Designing a minibinder against a phage gp6-like connector protein

A phenylalanine on one of the target's helices sits at the heart of this site, with charged residues to one side and a largely hydrophobic stretch to the other. The target is a phage gp6-like head-tail connector protein from Bacillaceae.

Target sequence: MGEEQLEGLRDQLKSYLHITWNEEDATLLDKVKEGIAYLDDIAGTKIDYTTDLKAKPLLMDYGRYAYNHSLELFEINFERELFKLSLREGINAYEATNTEAGS

Starting binder, 80 residues: MEEFEKMSEEEKREYLKRKADELNRKFIKLLREKGSRNPKIRHILRQIPLQRRYVDDPELREAIYIQIEIQKKILKELEQ

Here is the predicted structure of the unmutated complex.
Amino acid sequence: MGEEQLEGLRDQLKSYLHITWNEEDATLLDKVKEGIAYLDDIAGTKIDYTTDLKAKPLLMDYGRYAYNHSLELFEINFERELFKLSLREGINAYEATNTEAGS
Amino acid sequence: MEEFEKMSEEEKREYLKRKADELNRKFIKLLREKGSRNPKIRHILRQIPLQRRYVDDPELREAIYIQIEIQKKILKELEQ
């Protein structure tokens, strides 16, 4: 993802958190980048968080937990949703490389 | 999949648990043989405990079945 897209996601996180000041912009951008790396690792592939309606809310909640110093609880509280993301991407990757039915 | 759908809820649970345990053993053996640095094997081994944990979730059960079938194919590819 490009820097403008990352800054857009940072601004969405600011809106989600009701942050209207700019002094934390660099820190929030770092949390967005960390969340993307974490969620991409869970999914096993790179995701476009600007268009993906299931992944973007997870990224925003990652940022919220990180901002509130509660990140150790994120995986616990979102285990089911993170697993759903992993399942979706595993199936999508398989279908993209395989044109024959057969399970 | 048609055969899986005909199973009772208890039969589905036991089938998925059995297959997850079988794949876990086979991927651990394969990881030992191929070395600990294979990221595809490690990713699958991280998934299997969750597949087993959520076997009773009616929303996820079909997706878990499909993922197990995918993992079986990956196992065959890596064994070659």
């Amino acid at each position: 993802m490009g820097e403008e897209q990352l800054e857009g996601l940072r601004d969405q996180l600011k809106s989600y958190l009701h942050i209207t000041w700019n002094e934390e912009d660099a820190t929030l951008l770092d949390k967005v980048k960390e969340g993307i790396a974490y969620l991409d690792d869970i999914a096993g592939t790179k995701i476009d968080y600007t268009t993906d309606l299931k992944a973007k809310p997870l990224l925003m909640d990652y940022g919220r937990y990180a901002y509130n110093h509660s990140l150790e609880l994120f995986e616990i509280n979102f285990e089911r949703e993170l697993f759903k993301l992993s399942l979706r991407e595993g199936i999508n990757a398989y279908e993209a490389t395989n044109t024959e039915a057969g399970s | 999949m048609e055969e899986f759908e005909k199973m009772s809820e208890e039969e589905k649970r036991e089938y998925l648990k059995r297959k997850a345990d079988e794949l876990n053993r086979k991927f651990i053996k394969l990881l030992r043989e191929k070395g600990s640095r294979n990221p595809k094997i490690r990713h699958i081994l991280r998934q299997i405990p969750l597949q087993r944990r959520y076997v009773d979730d009616p929303e996820l059960r079909e997706a878990i079945y499909i993922q197990i079938e995918i993992q079986k194919k990956i196992l065959k590819e890596l064994e070659q």

At the outset, binder residues L50, Q51, Y54, L60 and I64 surround that phenylalanine, F83. Salt bridges reach target D41, E79, R80 and K84, while the binder's fourth helix runs along target L87, I91 and Y94.

Every edit is to the binder, and each variant is made from and compared with the best design so far, called the template. All structures and binding outcomes here are computed, and only experiments could confirm them.

1. Would E59R, in helix 4, be a gain or a loss for binding? Result: A predicted loss. Binder E59 forms salt bridges with target R80 and K84. Arginine gives these up and brings its own positive charge close to R80, so attraction probably turns into repulsion. The template keeps E59.

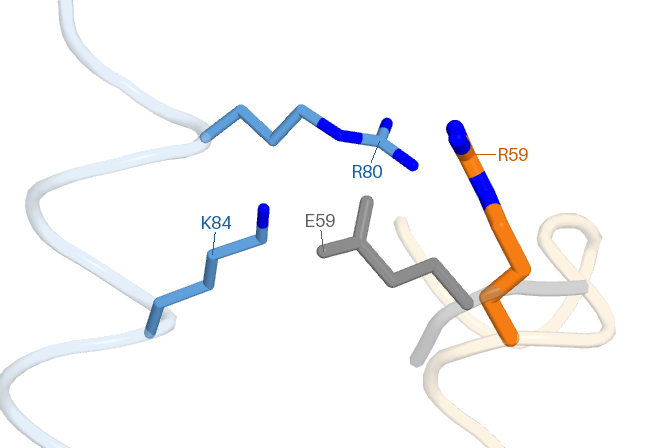
E59R beside target R80 and K84, with the old side chain gray, the new one orange and target residues blue. In every panel, a dashed line is a polar contact in that particular model; the text goes by what most predictions agree on, which may be fewer bonds.

2. Does Q51M, in helix 3, disrupt the binder's association with the target? Result: No, association is predicted to improve. Both side chains rest against target F83, but nonpolar methionine plausibly suits the aromatic ring better than a polar amide does. Binder Q47 also gains a hydrogen bond to the backbone of target S86. This variant becomes the template.

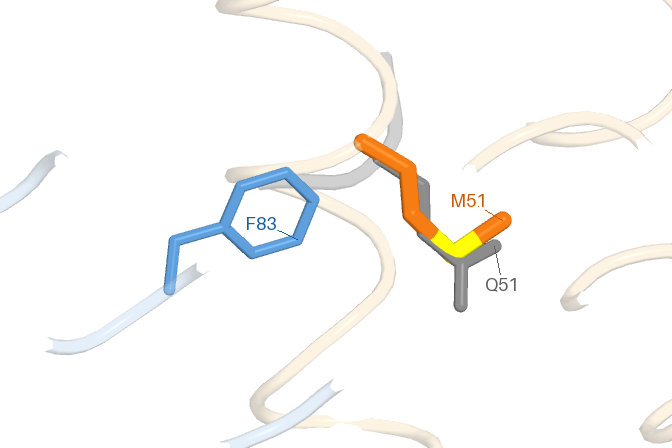
Q51M beside target F83.

3. Do L23V in helix 2 and Q67K in helix 4 undermine what the template already does well? Result: Yes, predicted binding suffers badly. Binder L23 has no lasting target contact, while Q67 lies against target L87. The variant yields no reliable pose to inspect. Lysine may be unwelcome beside leucine, or valine may loosen the binder's fold; both edits are dropped.

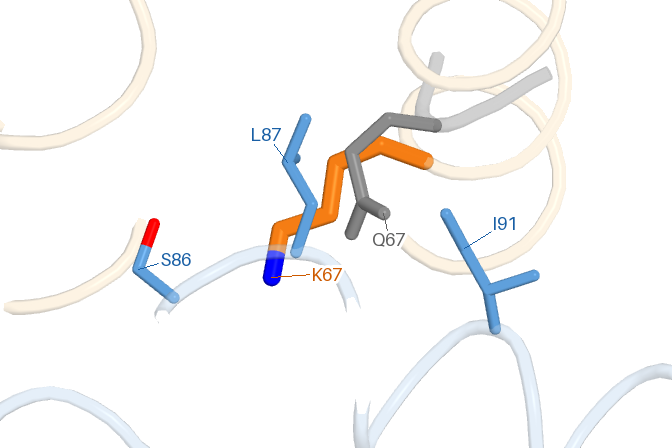
Q67K with target S86, L87 and I91.

4. Would K40E and L50M, both in helix 3, be a gain or a loss? Result: A loss in modelled binding. Position 40 makes no steady target contact with either charge, and methionine at 50 meets target E79 and F83 just as leucine does. The contacts do not explain the decline, and the template stands.

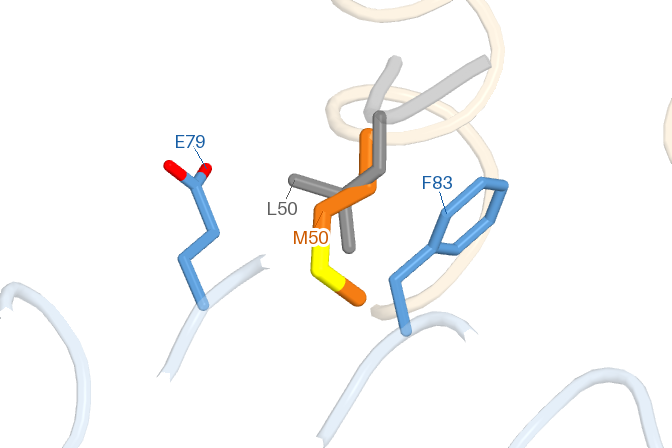
L50M beside target E79 and F83.

5. Do Q47Y in helix 3 and K73R in helix 4 disrupt association? Result: Yes, the predicted disruption is large. Tyrosine at 47 leans on target S86 but lacks glutamine's hydrogen bond to its backbone. Arginine at 73 touches and hydrogen-bonds to target Y94, which lysine does not steadily engage in this template. The lost backbone bond or tyrosine's bulk may outweigh that addition, though the pairing leaves the cause open. Neither edit is kept.

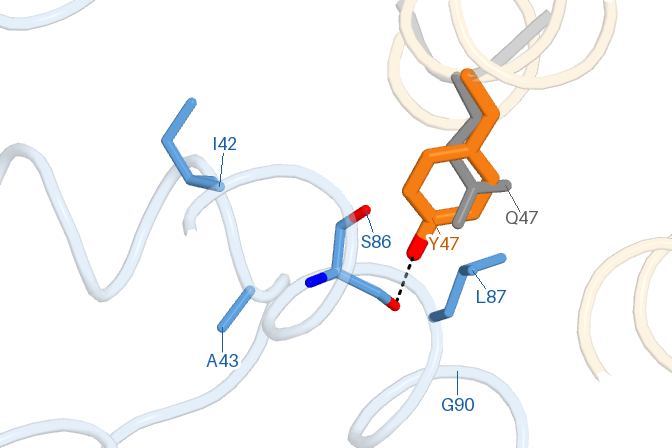
Q47Y among target I42, A43, S86, L87 and G90.

6. Do Y54A in helix 3 and D57Y in the following loop undermine the template? Result: Yes, binding is expected to weaken. Binder Y54 hydrogen-bonds to target E79 and lies across E79, R80 and F83; alanine reaches only F83. The new Y57 takes over the E79 and R80 contacts, perhaps softening the loss, but sacrifices aspartate's salt bridge to R80. Elsewhere, binder L50 leaves target E79, while binder H43 meets target A43 and G44, and binder R46 meets target I42. The template is unchanged.

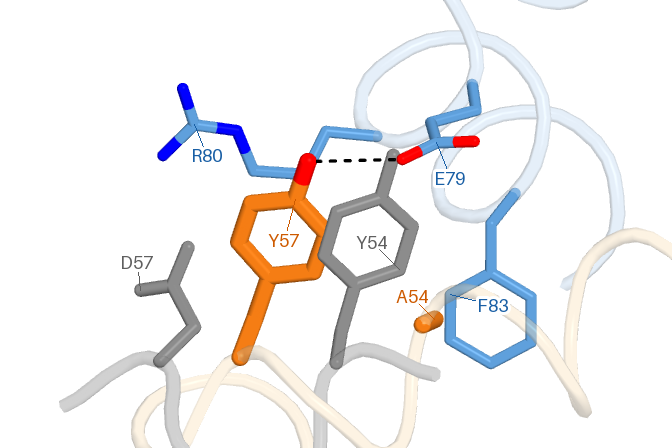
Y54A and D57Y with target E79, R80 and F83.

7. Would I70V, in helix 4, be a gain or a loss? Result: Neither one, as predicted binding is about the same. The shorter side chain trades contact with target Y94 for G90, while binder E69 picks up Y94. These shifts may offset each other, and the template retains I70.

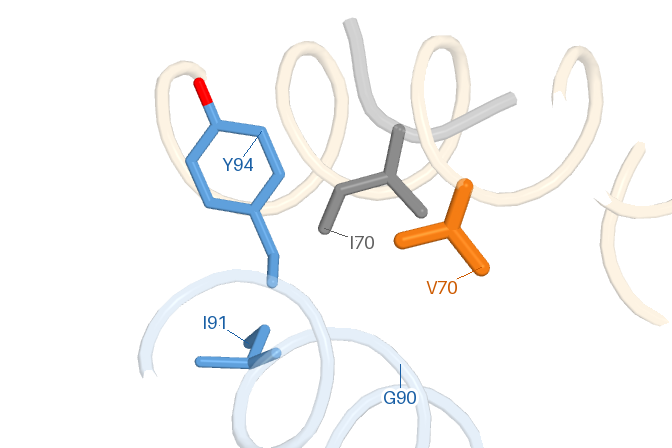
I70V near target G90, I91 and Y94.

8. Does Y54R, in helix 3, disrupt association? Result: Yes, modelled association is severely disrupted. The binder can no longer be placed on the target with confidence, so its new contacts are unknown. Arginine might seem a partner for target E79, but it removes the ring that covers R80 and F83, and its charge may repel R80. Tyrosine stays.

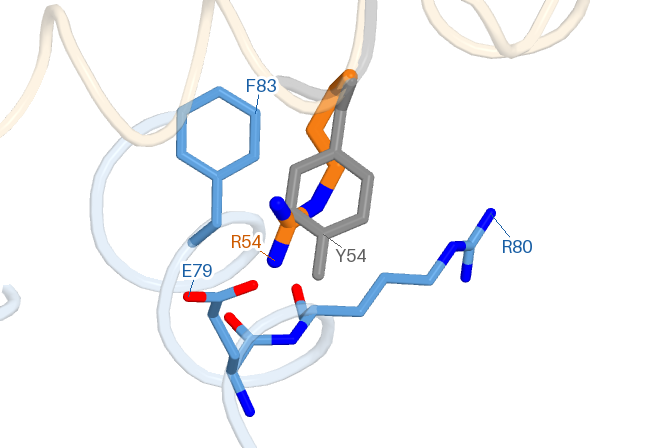
Y54R laid onto the template's pose, with target E79, R80 and F83.

9. Do Y54N in helix 3 and A63H in helix 4 undermine the template's hold? Result: Yes, the predicted hold is far weaker, and no dependable pose emerges. Asparagine is probably too small and polar to replace tyrosine across target E79, R80 and F83. Histidine may also crowd target L87, which binder A63 only grazes. Either could be responsible, and both are discarded.

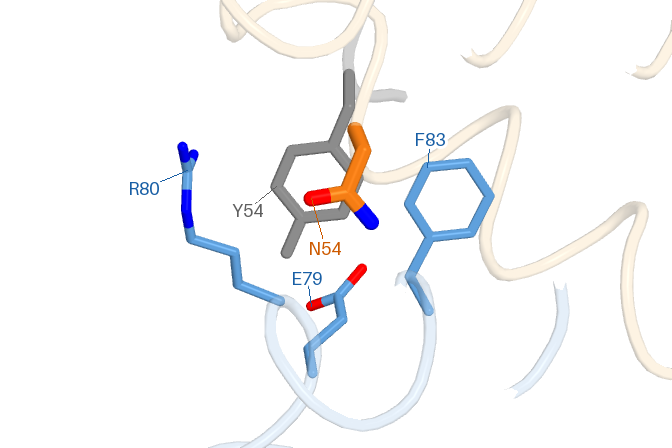
Y54N with target E79, R80 and F83.

10. Would D57E, in the loop between helices 3 and 4, be a gain or a loss? Result: A computed loss. Glutamate preserves the salt bridge to target R80 and adds packing against it, so the contacts offer no clear reason. Perhaps the shorter aspartate better suits the loop's shape. D57 remains.

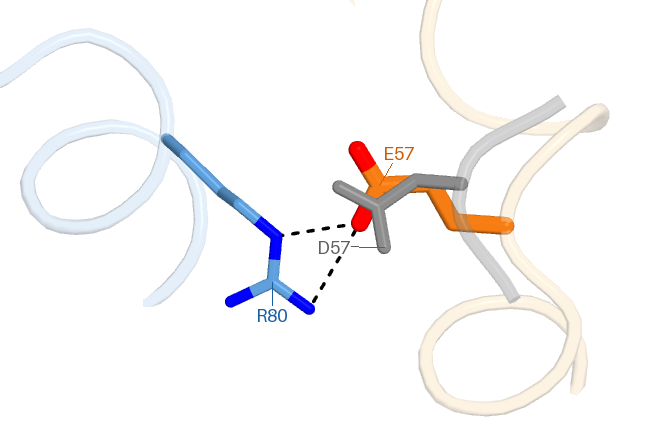
D57E beside target R80.

11. Do V55A in helix 3 and Q67M in helix 4 disrupt association? Result: No, they are predicted to promote it. Position 55 has no persistent target contact before or after. Methionine at 67 keeps glutamine's contact with target L87 and extends to G90, where the lack of a side chain leaves room for a flexible, nonpolar neighbour. That fit is a plausible reason, although neither edit is tested alone. Both enter the template.

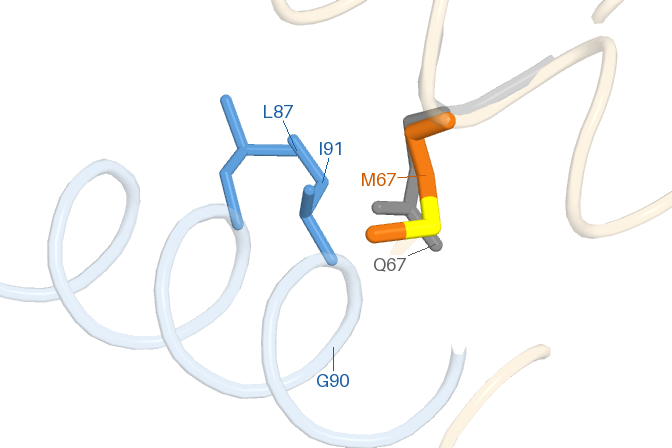
Q67M near target L87, G90 and I91.

12. Do E33A in helix 2 and I64M in helix 4 undermine the new template? Result: Yes, expected binding declines. Position 33 stays free of steady target contact. Methionine at 64 retains target F83 and adds L87, which binder A63 now also meets. The added contacts do not account for a loss; branched isoleucine may fit more snugly, or E33A may affect the fold. Neither is carried forward.

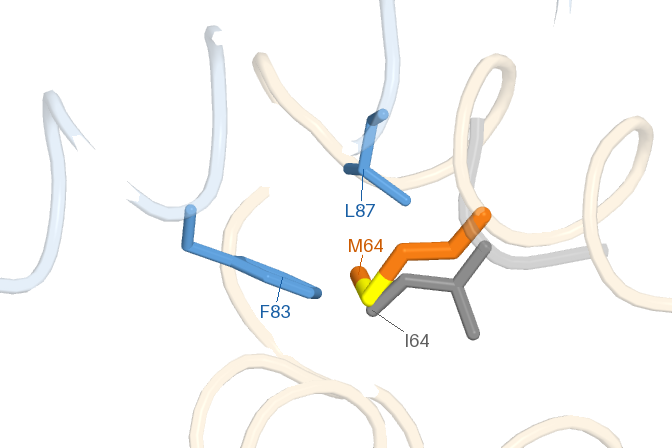
I64M beside target F83 and L87.

13. Would M67K, in helix 4, be a gain or a loss? Result: A large predicted loss. Lysine still lies against target L87 and adds a hydrogen bond to the S86 backbone, but lets go of G90. Binder I70 shifts from target I91 to G90, and binder I66 gains target Y94. Burying a charge on this nonpolar surface probably costs more than the hydrogen bond repays, which would also fit variant 3. M67 stays.

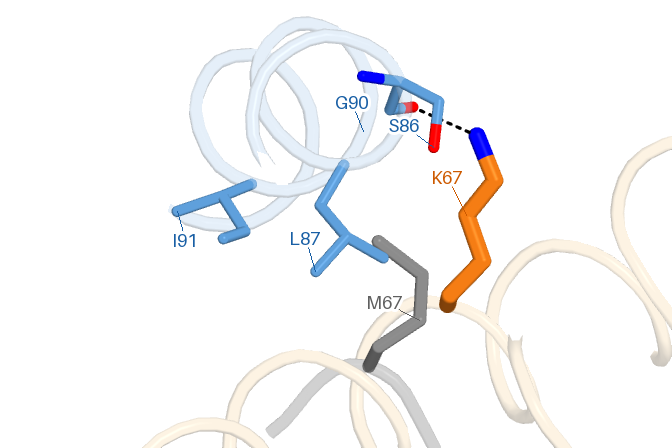
M67K with target S86, L87, G90 and I91.

14. Does E77R, near the end of helix 4, disrupt association? Result: No, computed association is essentially unaffected. Neither side chain engages the target steadily, which probably explains why reversing the charge matters so little here. The template keeps E77.

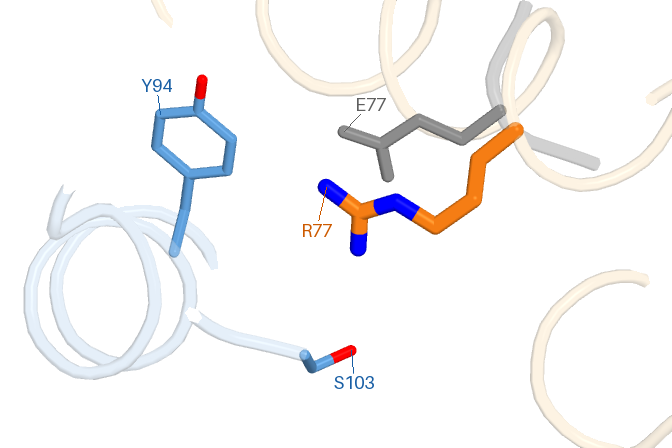
E77R with target Y94 and S103.

15. Does Y54H, in helix 3, undermine what the template does well? Result: Yes, modelled binding weakens. Histidine still covers target E79, R80 and F83, but the hydrogen bond to E79 disappears. The loss is milder than with arginine, suggesting that an aromatic ring does part of the job and tyrosine's reach and hydroxyl add to it. Y54 is retained.

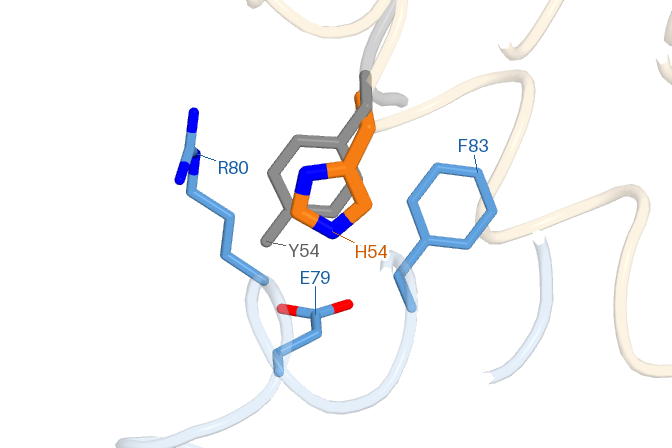
Y54H beside target E79, R80 and F83.

16. Would K34R, in helix 2, be a gain or a loss? Result: Neither one, by prediction. The edit conserves a positive charge at a position with no regular target contact before or after, and the template stays as it is.

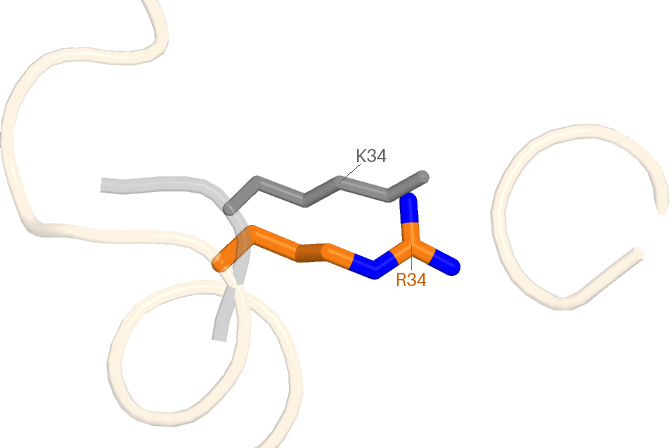
K34R, with no target residue close enough to draw.

The best design overall is variant 11, which carries Q51M, V55A and Q67M. Its predicted binding is far better than the starting design's, and its interface is modelled with confidence.

Final sequence: MEEFEKMSEEEKREYLKRKADELNRKFIKLLREKGSRNPKIRHILRQIPLMRRYADDPELREAIYIMIEIQKKILKELEQ

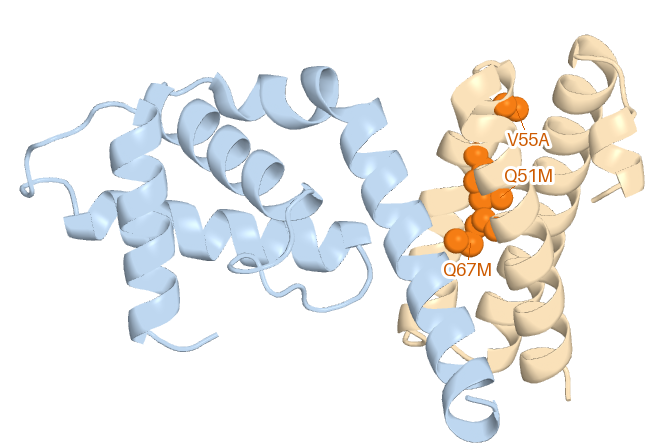
The final complex, with the target pale blue, the binder pale orange and the side chains changed by Q51M, V55A and Q67M as orange spheres.

So what does this target want from a binder? The predictions favor a hydrophobic collar around target F83, made of binder L50, M51, L60 and I64, with Y54 supplying both a ring and a hydrogen bond to target E79. They favor nonpolar side chains along target L87, G90, I91 and Y94 too: I66, M67 (introduced alongside A55), and isoleucine or valine at 70. Around this core, the preferred design pairs binder R46 and R53 with target D41 and E79, sets binder D57 and E59 against target R80, and keeps binder Q47 hydrogen-bonded to target S86.

The predictions argue against positive charge at binder positions 54, 59 and 67, against every tested replacement of Y54, and against lengthening D57, while the edits at 34 and 77 make little difference. Extra contacts alone do not ensure better predicted binding; what is favored is nonpolar packing at the centre and complementary charge at the rim.